# Designing a minibinder for a phage gp6-like head-tail connector protein

How does a small helical protein grip a surface where greasy side chains lie among charged and polar ones? It must cover the former without stranding the latter away from water. That is the problem posed by our target, the phage gp6-like head-tail connector protein.

Target sequence: MTAEELLNDVRNYLDITYSDTDGDTKLIGIITRGMAYLDAKAGKTLDYGKEGQSRALLLDYCRYARNSVLELFEQNFHSELIMLRIGVQTDEYAEDNGFI

Starting binder: SSDEEIRERLRADFEEVAPFLSEEQVEYYRERFEAQDSPEGKYRVFREMLRAAWERLRSPRGGGEDEDSFLEYLRESKRRRRRRRRR

The predicted pose of the binder on its target:
């Protein structure tokens, strides 16, 4: 999914109920950077459209960015980011060996 | 053999995730993991363990107010950091 396709999901997560074109443009930028950041941490392009760990982390990335505390995200989600990478790594073994 | 190599890699991944679970959860998943003879069986137990670790870390207990209080705490921590170490 693109950042624009995720916009309404992120707005709902952040309880943003009003229309604001400039605010939406900023939020699309935050979502885009969040996906790039998490893809880099995981070591592959992730799917943010389905329920799961990647989507949950993206929503919280956007929450931290919107509240001007983004510099705390990596520290506060350190364990989750490690598990994200391990999950990708283990799934690659499974794919390579035909388990999935 | 390649199966033994895969089992060893899965065991290493298990041990990397174990610190994120309670001791009871680790015992439960370790018993099930070691009971699996096949690499595929071990992988499936590991995925259950990983999901449990995610749930344990992602879902702070104690209603919706805990999340709002946490955000307020983070904002205050940011303010404190900006003002720290003046003298």
């Amino acid at each position: 999914m693109t950042a624009e396709e995720l916009l309404n999901d992120v707005r709902n997560y952040l309880d943003i109920t009003y229309s604001d074109t400039d605010g939406d443009t900023k939020l699309i930028g935050i979502i885009t950077r969040g996906m790039a950041y998490l893809d880099a941490k995981a070591g592959k392009t992730l799917d943010y459209g389905k329920e799961g760990q990647s989507r949950a982390l993206l929503l919280d990335y956007c929450r931290y960015a919107r509240n001007s505390v983004l510099e705390l995200f990596e520290q506060n989600f350190h364990s989750e980011l490690i598990m994200l990478r391990i999950g990708v790594q283990t799934d690659e073994y499974a794919e390579d060996n035909g388990f999935i | 053999s390649s199966d033994e190599e895969i089992r060893e890699r899965l065991r290493a991944d298990f041990e990397e995730v174990a610190p994120f679970l309670s001791e009871e959860q680790v015992e439960y998943y370790r018993e099930r993991f070691e009971a699996q003879d096949s690499p595929e069986g071990k992988y499936r137990v590991f995925r259950e363990m990983l999901r449990a670790a995610w749930e344990r870390l992602r879902s702070p207990r104690g209603g919706g107010e805990d999340e709002d209080s946490f955000l307020e705490y983070l904002r205050e921590s940011k303010r404190r950091r900006r003002r720290r170490r003046r003298r």

Every structure and outcome here is computed by a predictive model rather than measured. Each variant is built on, and compared with, the best design so far, the incumbent. Edits are always in the binder, and residues with three-letter names are the target's unless assigned to the binder.

## Around the target's C-terminal end

Problem: In helix 3, binder Tyr43 lies against Thr90, Ala94, Phe99 and Ile100 and hydrogen-bonds to Asp91. What follows from tyrosine 43 to arginine?

Solution: The modelled interface deteriorates sharply, and the binder cannot be placed reliably. Arginine might pair with Asp91, but probably cannot replace the ring's packing.

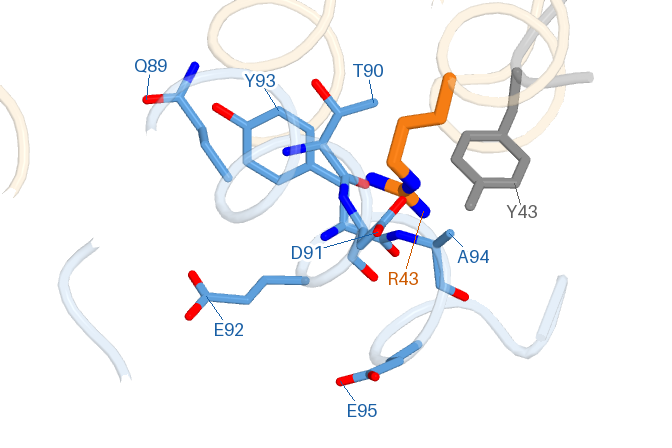
Tyrosine 43 (gray) to arginine (orange), overlaid on the incumbent's pose near target Thr90, Asp91 and Ala94 (blue). These views use one predicted model apiece and draw its polar contacts as dashes; the text goes by what most predictions agree on, which may be fewer bonds.

Problem: Binder Ile6, in helix 1, touches Asn97 and Phe99. Does isoleucine 6 to leucine matter?

Solution: The modelled interface improves, and this variant becomes the incumbent. Leucine keeps both partners and adds Tyr93, perhaps because it branches farther from the backbone.

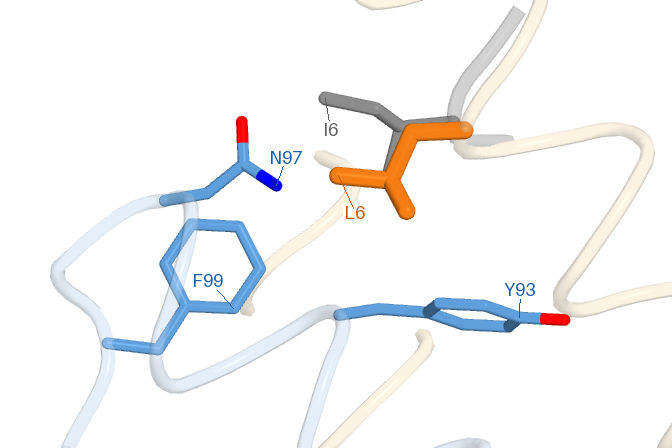
Isoleucine 6 to leucine, beside Tyr93, Asn97 and Phe99.

Problem: Binder Phe20 rests on Ser79, Ile82 and Met83, while binder Lys78 bonds to Glu71 and Ser68's backbone. What of phenylalanine 20 to tryptophan, lysine 78 to leucine, leucine 6 to glutamine and tyrosine 43 to phenylalanine?

Solution: This is a poorer predicted binder. The pose shifts, and new hydrogen bonds to Ser79 and Asn97 apparently fail to offset the bonds lost to Asp91, Ser68 and Glu71.

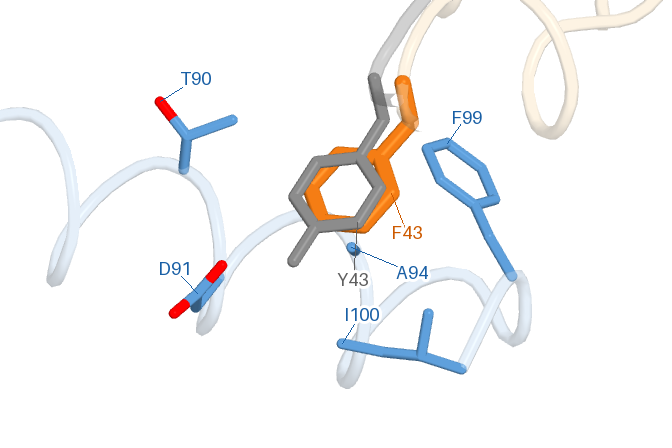
Tyrosine 43 to phenylalanine, beside Thr90, Asp91 and Phe99.

Problem: Binder Leu10, in helix 1, only grazes Thr90 and Tyr93. How does leucine 10 to histidine fare?

Solution: The calculation disfavors it. Histidine brushes Tyr93, while binder Asp13 loses its hydrogen bond to Thr90, suggesting that the polar ring disturbs its neighbours.

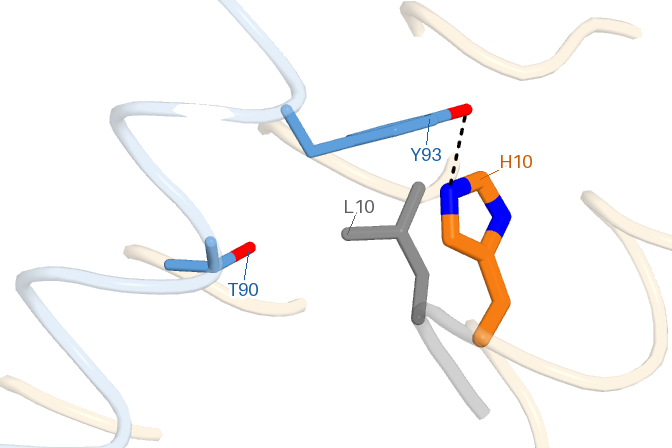
Leucine 10 to histidine, near Thr90 and Tyr93.

## The Met83 patch and its flanks

Problem: Binder Ala53 and Leu57 touch Met83, binder Arg58 skims Ala56, and binder Ser1 is free. What comes of serine 1 to asparagine, alanine 53 to aspartate, leucine 57 to asparagine and arginine 58 to tyrosine?

Solution: The set is predicted to be tolerated, but is not kept. Tyrosine meets Ala56, Phe77 and Glu80 and hydrogen-bonds to Asp60, possibly compensating for reduced cover over Met83.

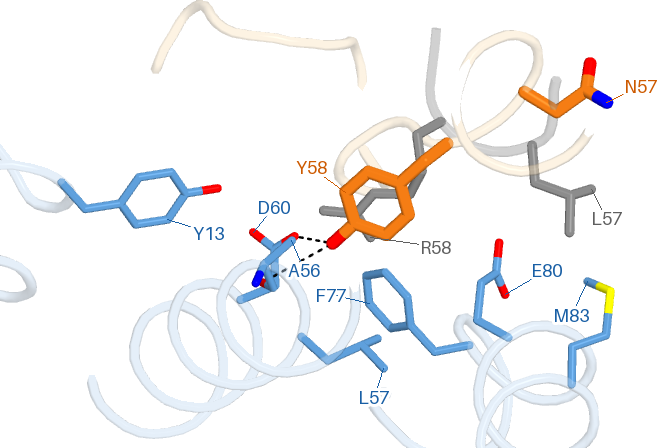
Arginine 58 to tyrosine and leucine 57 to asparagine, near Ala56, Asp60, Glu80 and Met83.

Problem: Binder Glu72, in helix 4, has no lasting target partner. What does glutamate 72 to glycine do?

Solution: The modelled interface is essentially unchanged, and the incumbent stays. Glycine makes no contact either.

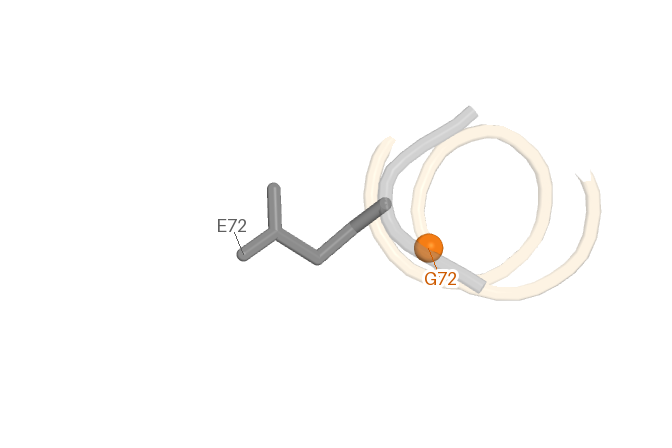
Glutamate 72 to glycine, with no target residue nearby.

Problem: Binder Glu40, like binder Tyr43, touches Phe99; binder Leu71 meets Arg63, and binder Asp68 is free. What about glutamate 40 to isoleucine, tyrosine 43 to valine, aspartate 68 to tyrosine and leucine 71 to isoleucine?

Solution: A much weaker binder is expected. Among them, the new residues reach only Phe99. Valine seems too short to replace tyrosine, though the other edits may contribute.

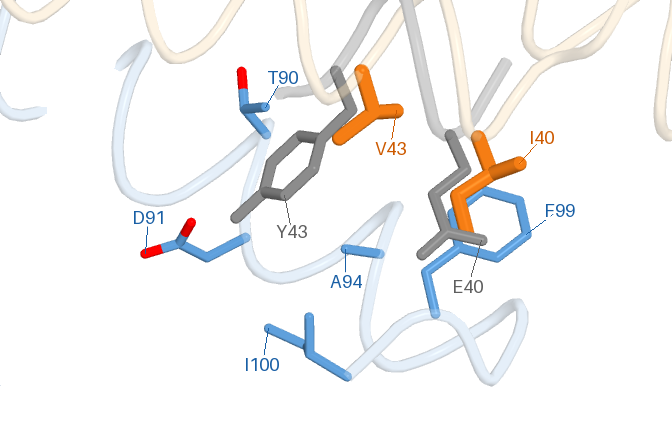
Tyrosine 43 to valine and glutamate 40 to isoleucine, near Asp91 and Phe99.

Problem: Binder Phe20, Glu40 and Lys78 reach Ile82, Phe99 and Glu71 respectively; binder Ser77 is free. How do phenylalanine 20 to leucine, glutamate 40 to arginine, serine 77 to glutamate and lysine 78 to glutamate combine?

Solution: The modelled interface deteriorates. Arginine bonds to the backbone of Gly98 and Phe99, but losing Ile82 and the Glu71 salt bridge plausibly costs more.

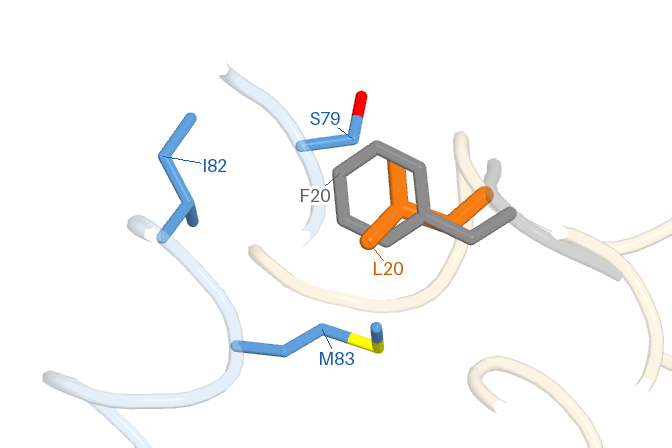
Phenylalanine 20 to leucine, beside Ser79, Ile82 and Met83.

Problem: Against Phe99, take glutamate 40 to glycine and tyrosine 43 to aspartate. Add arginine 58 to lysine near Ala56, and phenylalanine 70 to tyrosine at a partnerless position. What results?

Solution: The combination is predicted to be severely damaging. The new tyrosine hydrogen-bonds to Tyr64, but aspartate retains only Phe99 and may be repelled by Asp91.

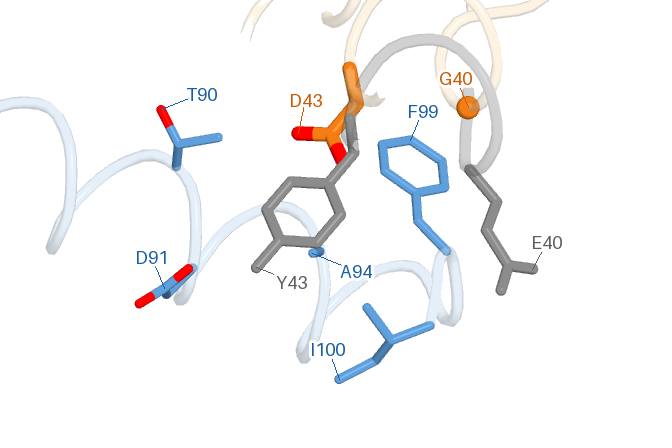
Tyrosine 43 to aspartate and glutamate 40 to glycine, near Asp91 and Phe99.

## The binder's N-terminus and helices 3 and 4

Problem: Binder Ser2 begins helix 1, clear of the target. Does serine 2 to alanine register?

Solution: The calculation is indifferent, so serine stays. Alanine finds no partner, although binder Glu16 gains a salt bridge to Arg85.

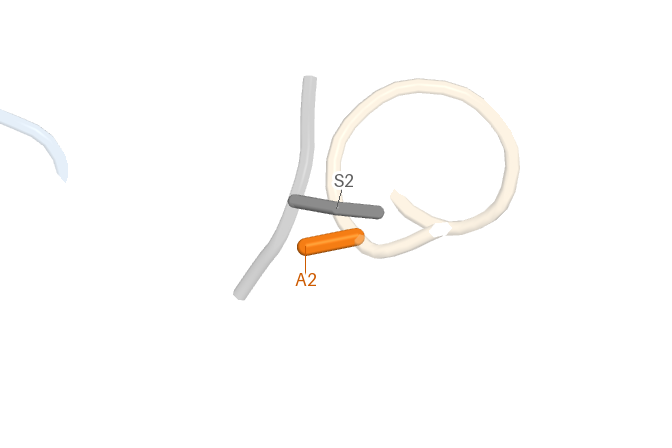
Serine 2 to alanine, with no target residue nearby.

Problem: Binder Leu10 grazes Tyr93, binder Leu50 touches Met83, binder Phe70 is free, and binder Arg75 bonds to Asn67. What of leucine 10 to phenylalanine, leucine 50 to isoleucine, phenylalanine 70 to proline and arginine 75 to histidine?

Solution: Predicted binding is similar, and the incumbent stands. Phenylalanine on Tyr93 and isoleucine on Ile86 may balance the lost Asn67 bond.

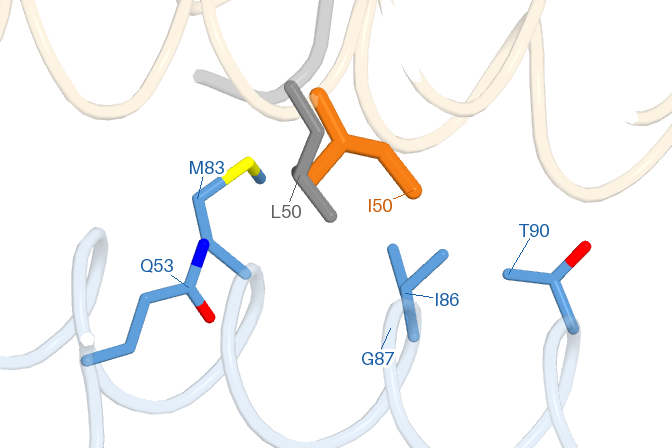
Leucine 50 to isoleucine, near Met83 and Ile86.

Problem: Consider serine 2 to alanine, leucine 50 to serine, phenylalanine 70 to glutamate and arginine 80 to glutamine. Of the old residues, only leucine has a steady partner, Met83. Which way does this go?

Solution: It is a better predicted binder, and all four edits are carried forward. Serine scarcely reaches Met83, but binder Val17 now meets it. Glutamate hydrogen-bonds to Tyr64, and binder Arg58 pairs with Glu80. These links may explain the gain, though no single edit can claim it.

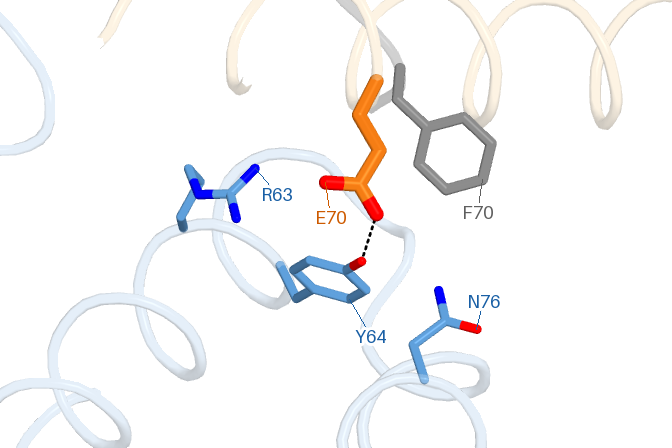
Phenylalanine 70 to glutamate, near Arg63, Tyr64 and Asn76.

## The aromatic contacts and their surroundings

Problem: Binder Trp54 covers Gln53, Leu57 and Glu80 and shares Met83 with binder Phe20; binder Leu71 and Arg75 meet Asn67. What follows from phenylalanine 20 to tryptophan, tryptophan 54 to phenylalanine, leucine 71 to phenylalanine and arginine 75 to threonine?

Solution: The variant is disfavored by the calculation. Both exchanged rings keep their partners and position 71 gains some, so contacts explain little, although the Asn67 hydrogen bond disappears.

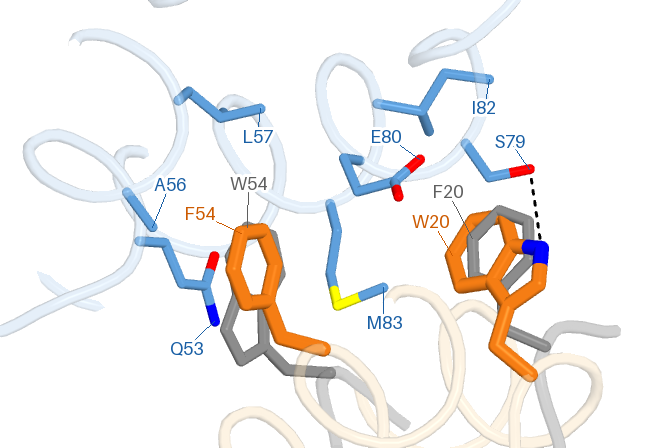
Tryptophan 54 to phenylalanine and phenylalanine 20 to tryptophan, around Ser79, Glu80 and Met83.

Problem: Binder Leu6, Glu40 and Tyr43 surround Phe99, while binder Leu74 touches Tyr64, Val69 and Leu72. How do leucine 6 to isoleucine, glutamate 40 to arginine, tyrosine 43 to asparagine and leucine 74 to isoleucine fare?

Solution: Weaker binding is expected. Positions 6, 43 and 74 keep only Asn97, Phe99 and Leu72 respectively, and this thinner packing probably outweighs arginine's new backbone bonds.

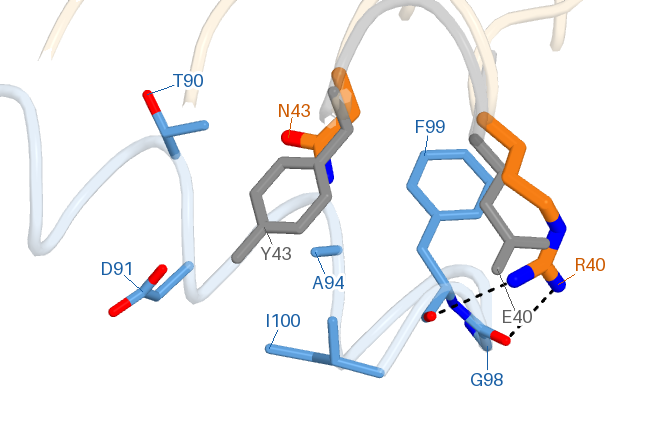
Tyrosine 43 to asparagine and glutamate 40 to arginine, near Asp91, Gly98 and Phe99.

Problem: Binder Glu72 still lacks a partner. What does glutamate 72 to glycine do in this incumbent?

Solution: It is again predicted to be tolerated, and is not adopted. Glycine likewise stays clear of the target.

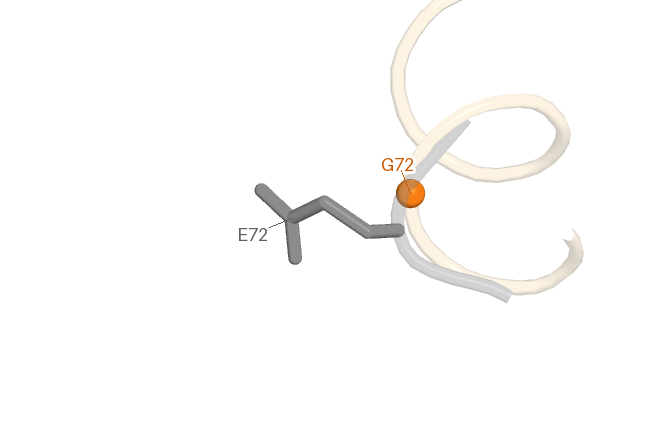
Glutamate 72 to glycine, with no target residue in range.

Problem: Binder Asp13 hydrogen-bonds to Gln89 and Thr90, while binder Asp3 is free. What if aspartate 3 to glutamate and aspartate 13 to alanine accompany phenylalanine 20 to tryptophan and tryptophan 54 to phenylalanine, both over Met83?

Solution: The modelled interface deteriorates. The rings keep their partners, but alanine loses both hydrogen bonds, a plausible cause that this variant does not isolate.

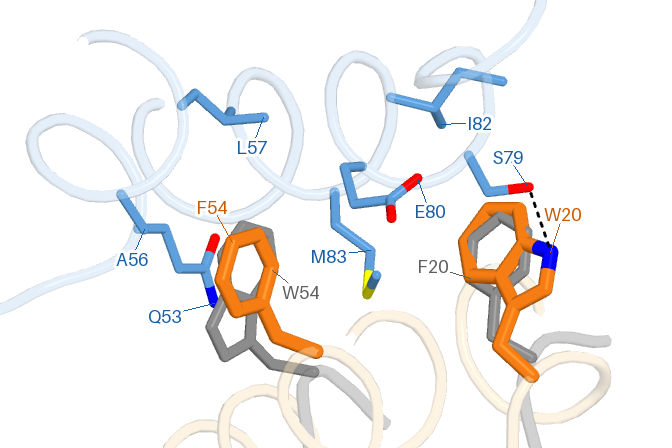
Tryptophan 54 to phenylalanine and phenylalanine 20 to tryptophan, near Gln53, Ile82 and Met83.

Problem: Binder Leu6 and Tyr43 flank Phe99, binder Glu67 skims Tyr13 and Arg63, and binder Glu70 bonds to Tyr64. What about leucine 6 to aspartate, tyrosine 43 to lysine, glutamate 67 to leucine and glutamate 70 to asparagine?

Solution: This is a far poorer predicted binder, with no dependable pose. Charges probably suit the greasy surface around Phe99 badly.

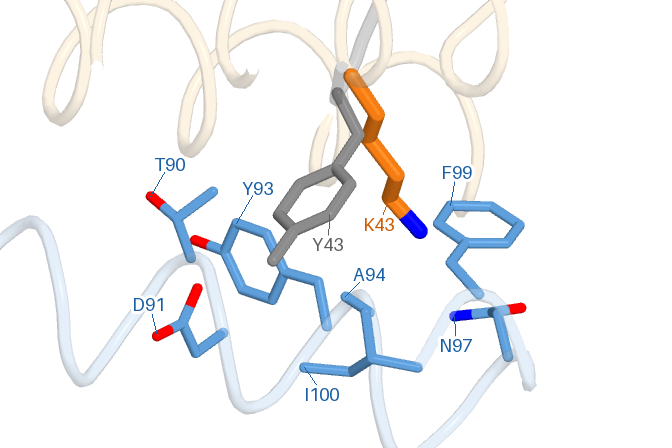
Tyrosine 43 to lysine, overlaid on the incumbent's pose near Asp91, Ala94 and Phe99.

Problem: At Phe99, take leucine 6 to phenylalanine and glutamate 40 to arginine. Add tryptophan 54 to phenylalanine and leucine 57 to asparagine, where both old residues touch Glu80. What happens?

Solution: The calculation strongly disfavors them. All four new residues make contact, leaving the size of the drop unexplained, though positions 40 and 43 no longer pack against Phe99.

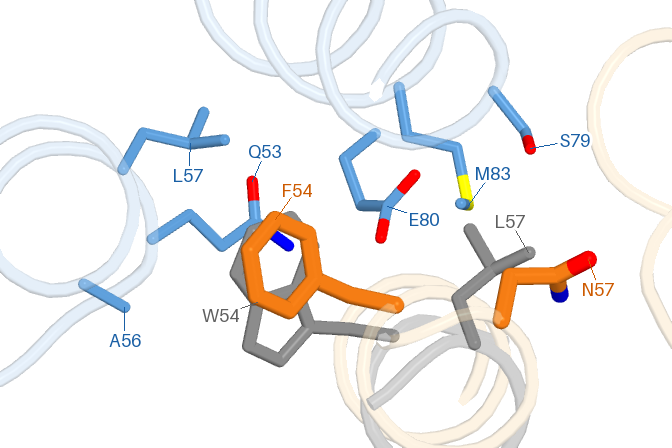
Tryptophan 54 to phenylalanine and leucine 57 to asparagine, near Ser79, Glu80 and Met83.

Problem: Binder Phe20, in helix 1, spans Ser79, Ile82 and Met83. What does phenylalanine 20 to leucine do alone?

Solution: It is predicted to be damaging. Leucine holds Ser79 and Met83 but misses Ile82, suggesting that the ring's reach matters.

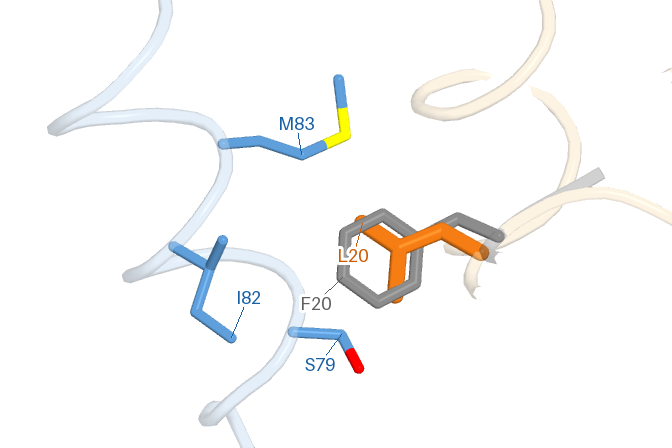
Phenylalanine 20 to leucine, with Ser79, Ile82 and Met83.

## The whole interface

The best design combines serine 2 to alanine, isoleucine 6 to leucine, leucine 50 to serine, phenylalanine 70 to glutamate and arginine 80 to glutamine. It is a far better predicted binder than the start.

Final binder: SADEELRERLRADFEEVAPFLSEEQVEYYRERFEAQDSPEGKYRVFREMSRAAWERLRSPRGGGEDEDSELEYLRESKRQRRRRRRR

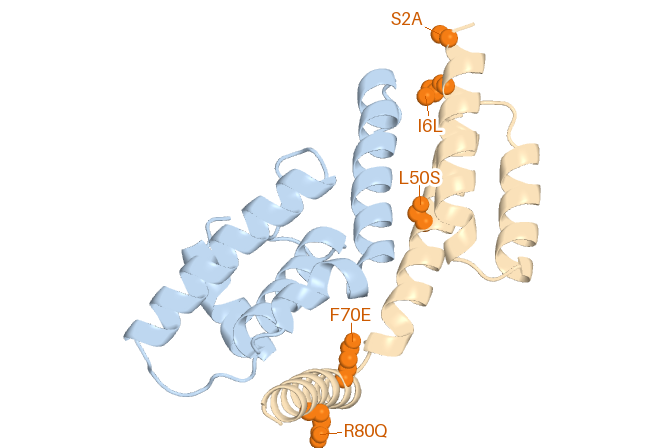
The final complex, with the target pale blue, the binder pale orange and changed side chains as orange spheres.

What does this target want? Single edits give the clearest answers: the predictions favor leucine at binder position 6 against Tyr93 and Phe99, phenylalanine at 20 across Ile82 and Met83, and tyrosine at 43, which both packs and bonds to Asp91. Combined edits suggest, less firmly, tryptophan at 54 and leucine at 74 for packing, with binder Asp13, Glu70 and Lys78 supplying polar links.

The predictions leave room at binder positions 2 and 72. They argue against histidine at 10, a smaller side chain at 20 and, above all, a charged or small replacement for the tyrosine at 43.